The binder covered a patch of the DUF2591 domain-containing protein from Acinetobacter that consists mainly of beta strands and their adjoining loops, with aromatic, aliphatic and polar side chains exposed. All structures and all shifts in binding described here came from computation, and none was measured.

Target sequence: MIQISQLTTEQLPHALMLAMQHKTTPTIDWKLCGNILEREKISLVFFGTHWVAMEINPLGNHTKATQKSVSALDAVIKCYIQIKLGDIIDLETNQ

Starting design, an 88-residue minibinder: MKTPEQIIQEYINMAESLGFKEPAKTLKKHLKIVEKSGYSEEQKRRVAKVIGEMGAVVEAFRKQGDDDPQFVQNIVNYYAAQLKAVAQ

Co-folded model of the target and the binder:
Amino acid sequence: MIQISQLTTEQLPHALMLAMQHKTTPTIDWKLCGNILEREKISLVFFGTHWVAMEINPLGNHTKATQKSVSALDAVIKCYIQIKLGDIIDLETNQ
Amino acid sequence: MKTPEQIIQEYINMAESLGFKEPAKTLKKHLKIVEKSGYSEEQKRRVAKVIGEMGAVVEAFRKQGDDDPQFVQNIVNYYAAQLKAVAQ
Repeated sequence: MIQISQLTTEQLPHALMLAMQHKTTPTIDWKLCGNILEREKISLVFFGTHWVAMEINPLGNHTKATQKSVSALDAVIKCYIQIKLGDIIDLETNQ
Repeated sequence: MKTPEQIIQEYINMAESLGFKEPAKTLKKHLKIVEKSGYSEEQKRRVAKVIGEMGAVVEAFRKQGDDDPQFVQNIVNYYAAQLKAVAQ
């Protein structure tokens, strides 16, 4: 069991595969992340040292999924995983 | 219904209680601007929304155990910079 905020870059493809319910690890690139941002209504903002990806609540508050990273792609992917799987996941789970 | 001034004051109080001295100082500066500016009710609602978003972001990281004062200051600075644009 691991918190989403603690996932390393190397762990993200497998965690993303689980979140997307795919059978193979996806390629993490800006095309994928752009689709994720648009579909999930995620905001991506640079706060001086880190990128923050945050899920926008339809009512306008940000109490939902929020993740940071020095990598914008990592922040988006972590936020998406948190949306789909919650705050804590088991990377040993395959389905 | 809370006014923008009340919302800003609440986040000042939270920042002070957590020991975030520079974030609190930044917010106090902006409270004075809001009090003196003669904003319309619509401008006040836009200001309150920006400050509310700032608070939600800070709270999200606080709940994750991420209470680095410099990162909190970065968040506050970003949203404080938005207040000028919101007032236009």

The binder met the target through its third and fourth helices and the loop between them. Helix 3 ran past target Met54, His62 and Thr66, the loop lay near target Lys68, and helix 4 lay over target Val45, Phe47 and His50. Each variant was built on and compared with the best design so far, called the template.

The first variant carried N74H and Y78L, both in helix 4. Binder Asn74 had rested against target Phe47 and hydrogen bonded to its backbone and to Thr49, while binder Tyr78 had touched target Val45 and Phe47. The variant scored far below the template, and it could not be placed on the target with confidence. Histidine may not reproduce the hydrogen bond geometry of an amide, and leucine offers less surface than tyrosine, but the two effects could not be separated.

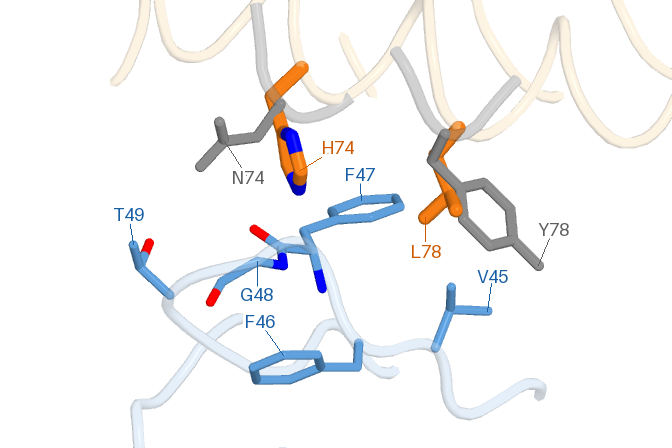
N74H and Y78L beside target Val45, Phe47 and Thr49, with old side chains in gray, new ones in orange and target residues in blue. Here and below, any dashes link polar atoms that lie close in one sampled model; the discussion ignores those that don't recur across predictions.

F71V and I75W also altered helix 4. Binder Phe71 had sat among target Phe47, His50 and Lys68, and binder Ile75 had leaned on target Phe47. This pair was predicted to bind much worse, and no reliable binding arrangement emerged. Valine may have left a hollow where the ring had been, tryptophan may have crowded target Phe47, or both.

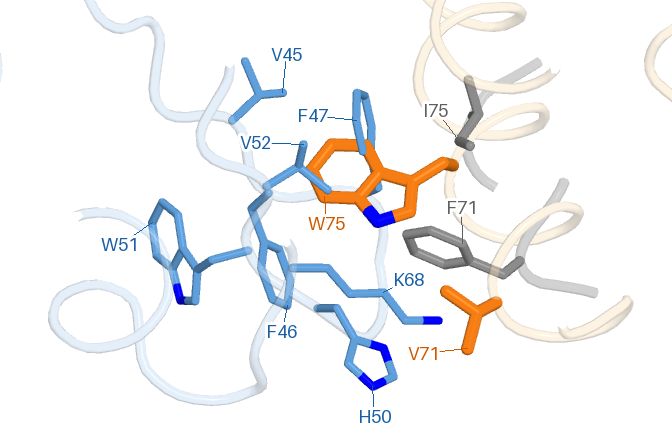
F71V and I75W laid onto the template's pose, near target Phe47, His50, Val52 and Lys68.

In helix 3, V57I added one carbon to a binder valine that touched target Phe47 and Met54. The variant scored about level with the template. Ile57 kept both partners, and binder Phe71 picked up a contact with target Val52. The site seemed to have room for a slightly larger branched side chain without rewarding it, and the starting design remained the template.

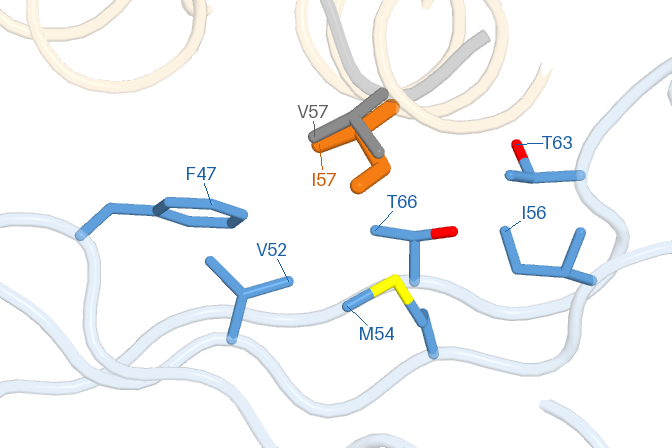
V57I with target Phe47, Val52, Met54 and Ile56.

S17E and L18E put two acidic side chains into binder helix 1, where neither original residue had a lasting contact with the target. Predicted binding was essentially unchanged. The glutamates did not engage the target either, and binder Ala56 lost its contact with target His62. These positions were probably too far from the interface for the added charge to matter, and the changes were not kept.

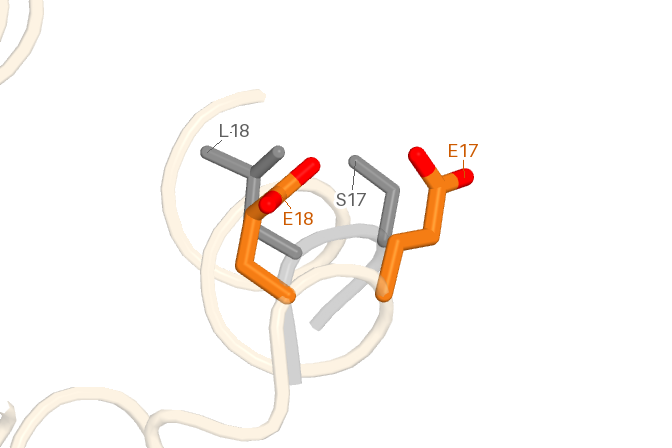
S17E and L18E, with no target residue close enough to be drawn.

F61M replaced an aromatic ring in binder helix 3 that had lain against target Val52, Thr66, Gln67 and Lys68. It scored above the template and was carried forward. Met61 touched only target Thr66 and Lys68, but binder Asp66 now also packed against Lys68, and binder Phe71 reached target Val52. A slimmer, flexible side chain may have let its neighbors settle while keeping the site nonpolar. The new Phe71 contact was unlikely to be the whole reason, since it had also appeared with V57I to no benefit.

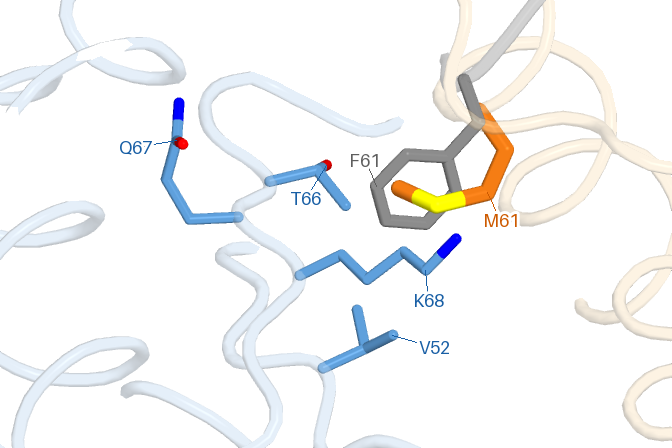
F61M among target Val52, Thr66, Gln67 and Lys68.

On the template carrying Met61, A56Y greatly enlarged a helix 3 residue that touched target His62. The result was about even, and alanine stayed. Tyr56 touched the same histidine, binder Asp66 gained a backbone hydrogen bond to target Lys68, and binder Val57 lost contact with target Met54. The position appeared open enough to take a ring, with gains and losses perhaps cancelling.

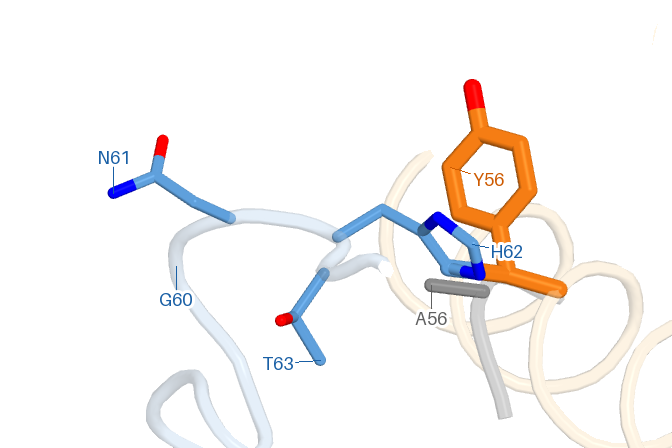
A56Y next to target Gly60, Asn61, His62 and Thr63.

The next variant combined G52N and E53M in helix 3 with Q82E in helix 4. Binder Gly52 had only grazed target Gly60 and Asn61, and binder Gln82 had no regular partner. Binder Glu53 had touched target Ile56 and shared a backbone-to-backbone hydrogen bond with Gly60. The variant was predicted to bind better, so all three changes entered the template.

Met53 no longer made that hydrogen bond, but it stretched along target Ile56, Gly60, Asn61 and His62. Binder Asn52 just brushed target Asn61, and Glu82 stayed clear of the target. A long nonpolar side chain plausibly suits this spot because it can cover the isoleucine and the loop without the cost of stripping water from a carboxylate. E53M was never tried alone, however, so the gain belonged to the group.

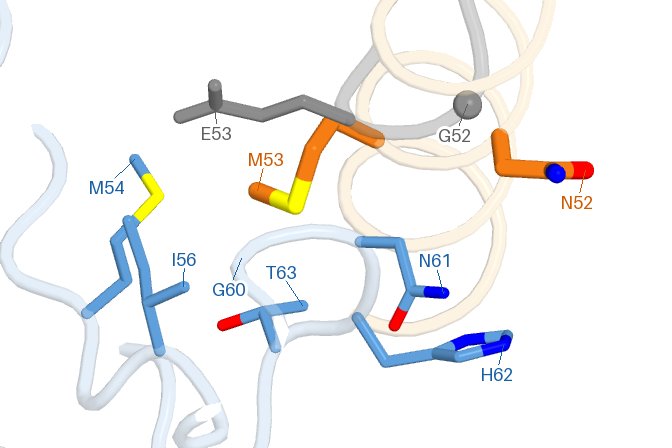
E53M and G52N beside target Ile56, Gly60, Asn61 and His62.

I75M changed a single residue in helix 4, the binder isoleucine that leaned on target Phe47. The variant fell far below the template, and its position on the target was uncertain. Methionine is also nonpolar, so hydrophobicity alone was apparently insufficient. The site probably depends on the compact, branched shape of isoleucine, a reading that also fits the earlier variant containing I75W.

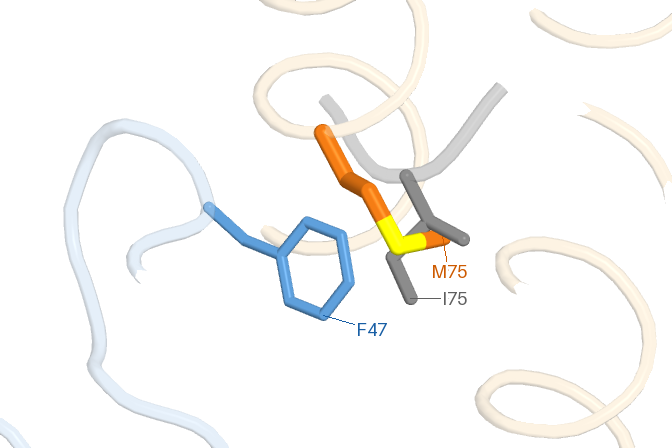
I75M beside target Phe47.

D66P and D68E in the binder loop came together with Y78H in helix 4. Binder Asp66 had packed against target Lys68 and made a backbone hydrogen bond to it, binder Asp68 had formed a salt bridge with that lysine, and binder Tyr78 had covered target Val45 and Phe47. Predicted binding was much worse, with no dependable model of the complex. Proline restricts the backbone and lacks an amide hydrogen, glutamate moves the charge outward, and histidine is smaller and more polar than tyrosine. Any of these could have contributed.

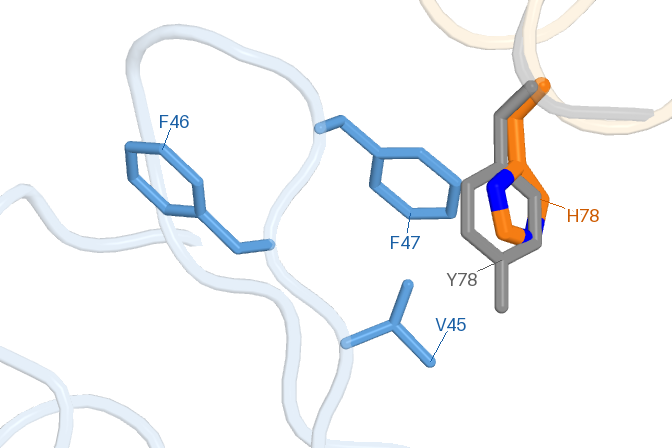
Y78H laid onto the template's pose, with target Val45, Phe46 and Phe47.

D66N and D68N turned the same two binder aspartates, both in contact with target Lys68, into neutral amides of nearly the same shape. The variant scored far below the template. Its placement was too uncertain for contacts to be read. Because asparagine can hydrogen bond but cannot form a salt bridge, the likely lesson was that this loop needs negative charge facing the lysine. Which aspartate mattered more remained open.

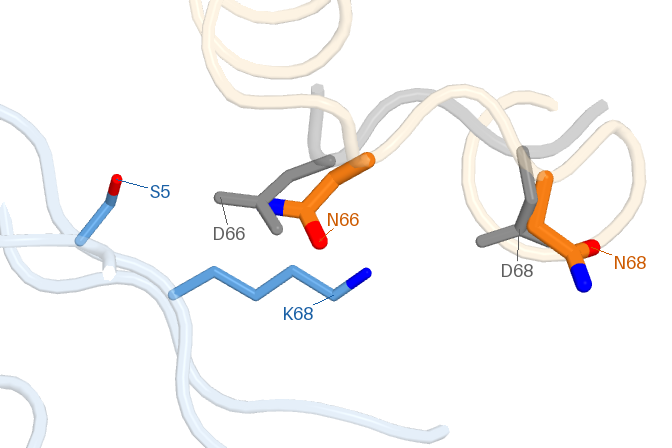
D66N and D68N laid onto the template's pose, near target Ser5 and Lys68.

F71T put a small polar residue in place of the helix 4 phenylalanine, which by now touched target Phe47, His50, Val52 and Lys68. A large drop in predicted binding followed, and the binder found no convincing seat on the target. Threonine probably could not span the space that the ring had filled. Valine, tried here earlier alongside I75W, is similarly short, and this variant showed that replacing the ring could be damaging by itself.

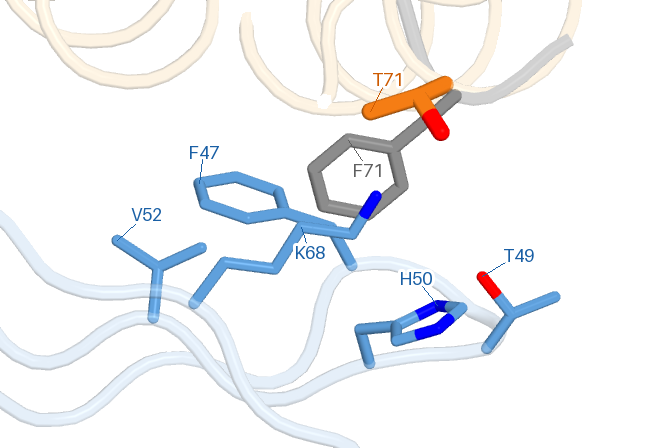
F71T laid onto the template's pose, among target Phe47, His50, Val52 and Lys68.

Further along helix 4, Y79Q exchanged a binder tyrosine whose partner was target Phe47. This variant was predicted to bind far worse than the template and gave no trustworthy set of contacts. A flexible polar amide is presumably a poor substitute for a broad ring beside a phenylalanine. The tyrosine may also have supported the binder's own fold.

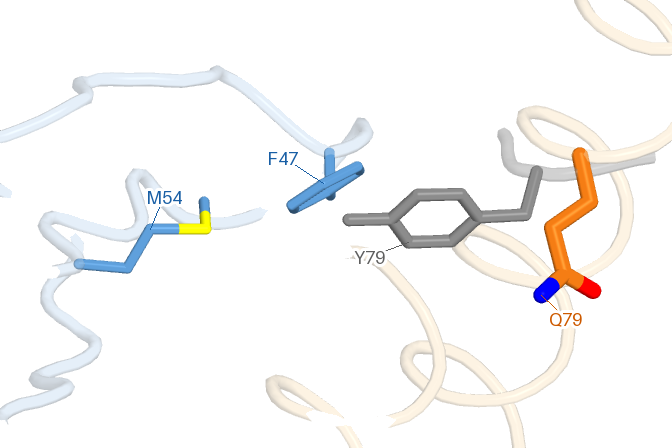
Y79Q with target Phe47 and Met54.

K49E reversed the charge of a binder lysine in helix 3 that rested on target Gly60. It scored below the template. Glu49 made no lasting contact, binder Met53 lost target Asn61, and binder Gln64 lost target Ser5. Lysine's long hydrocarbon stem can lie against a loop while its amine approaches backbone carbonyls, and the shorter, negative glutamate was probably less suited to either role.

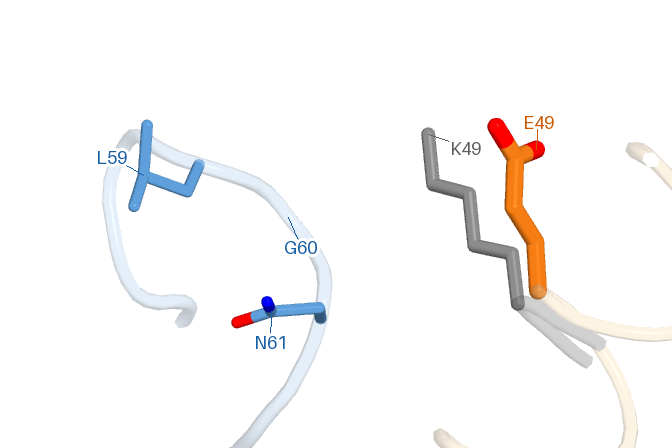
K49E near target Leu59, Gly60 and Asn61.

One turn earlier in helix 3, R45E reversed the charge of a binder arginine with no regular target contact. The variant scored above the template and replaced it. Glu45 did not engage the target either, but binder Lys49 traded its packing against target Gly60 for a hydrogen bond to the backbone of Leu59. Removing a nearby positive charge may have repositioned the lysine, although such an indirect explanation was tentative.

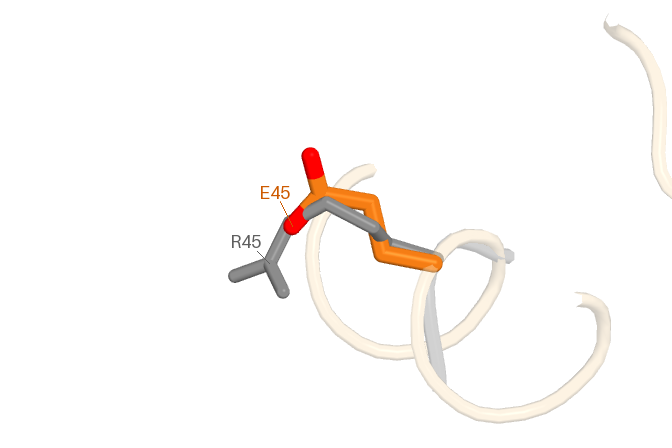
R45E, with no target residue near enough to appear.

M61E placed an acid at the helix 3 position where binder methionine was touching target Lys68. The prediction was for much worse binding. Glu61 packed against the lysine and formed a salt bridge with it. Binder Asp66 also gained a salt bridge to that lysine but lost its backbone hydrogen bond, binder Asp68 lost its salt bridge, and binder Lys49 lost its bond to target Leu59.

A new ion pair was thus no guarantee of improvement. The glutamate may have been partly buried and competing with the loop aspartates for a single positive charge. Taken together, phenylalanine, methionine and glutamate suggested that this position prefers a flexible, uncharged side chain.

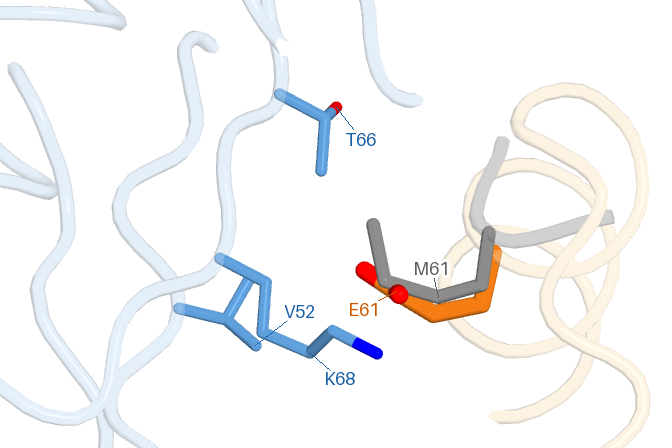
M61E with target Val52, Thr66 and Lys68.

H30M and K36E lay in binder helix 2, and neither old residue had a persistent contact with the target. The pair was predicted to bind better and joined the template. Both new residues also stayed off the target. The salt bridge to target Lys68 passed from binder Asp68 to Asp66, which lost its backbone hydrogen bond. The same rearrangement had accompanied M61E, so the contacts did not explain the gain. An effect on the binder's fold or overall charge was possible.

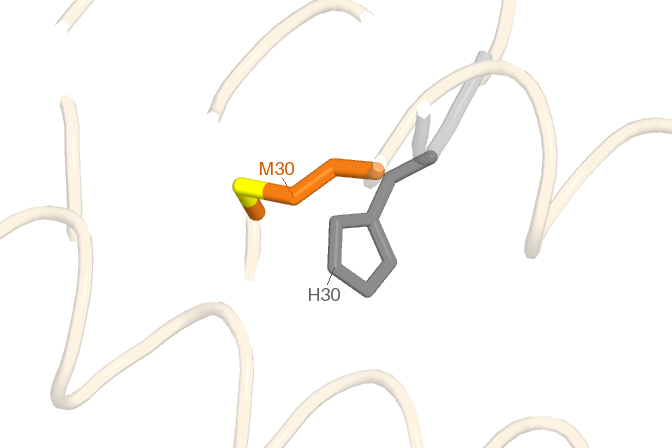
H30M, with no target residue within drawing distance.

Q6E added a negative charge in helix 1, at a binder glutamine with no steady partner on the target. It scored about the same as the template and was not kept. Glu6 likewise found no partner. As with S17E and L18E, extra acid away from the interface did not seem to be a benefit in itself.

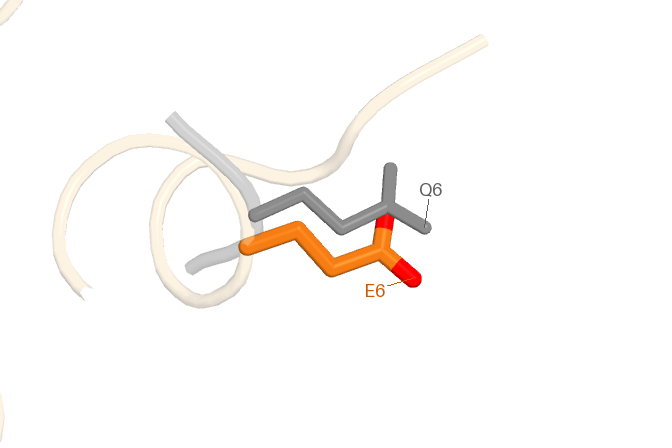
Q6E, shown without target residues because none lies close enough.

The best design overall was the template that emerged from the H30M and K36E variant. It carried H30M, K36E, R45E, G52N, E53M, F61M and Q82E, scored far above the starting design, and had a confidently predicted interface.

Final design: MKTPEQIIQEYINMAESLGFKEPAKTLKKMLKIVEESGYSEEQKERVAKVINMMGAVVEAMRKQGDDDPQFVQNIVNYYAAELKAVAQ

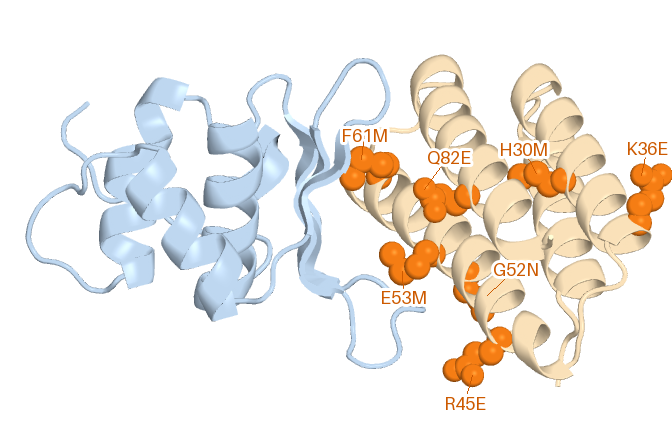
The whole final complex, with the target in pale blue, the binder in pale orange and side chains that differ from the start as orange spheres.

Above all, the predictions favored a binder that closely surrounds target Phe47. On helix 4 this meant aromatic rings at binder positions 71 and 79 and a branched isoleucine at 75, each supported by a single-residue variant. Binder Asn74, hydrogen bonded to the target's Phe47 backbone and Thr49, and binder Tyr78, over target Val45 and Phe47, also looked worth keeping, although they were changed only in combination.

Around target Lys68, the predictions favored aspartates at binder positions 66 and 68, with a neutral, flexible methionine at 61. Toward the target loop from Leu59 to His62, they favored lysine at binder position 49 and, as part of a group of changes, methionine at 53. Binder positions 56 and 57 accepted larger side chains without gain, and changes away from the interface sometimes helped for reasons that stayed unclear. The predictions argued against shrinking or reshaping the side chains around target Phe47, making them more polar, neutralizing the binder's acidic loop, or placing glutamate at binder position 49 or 61.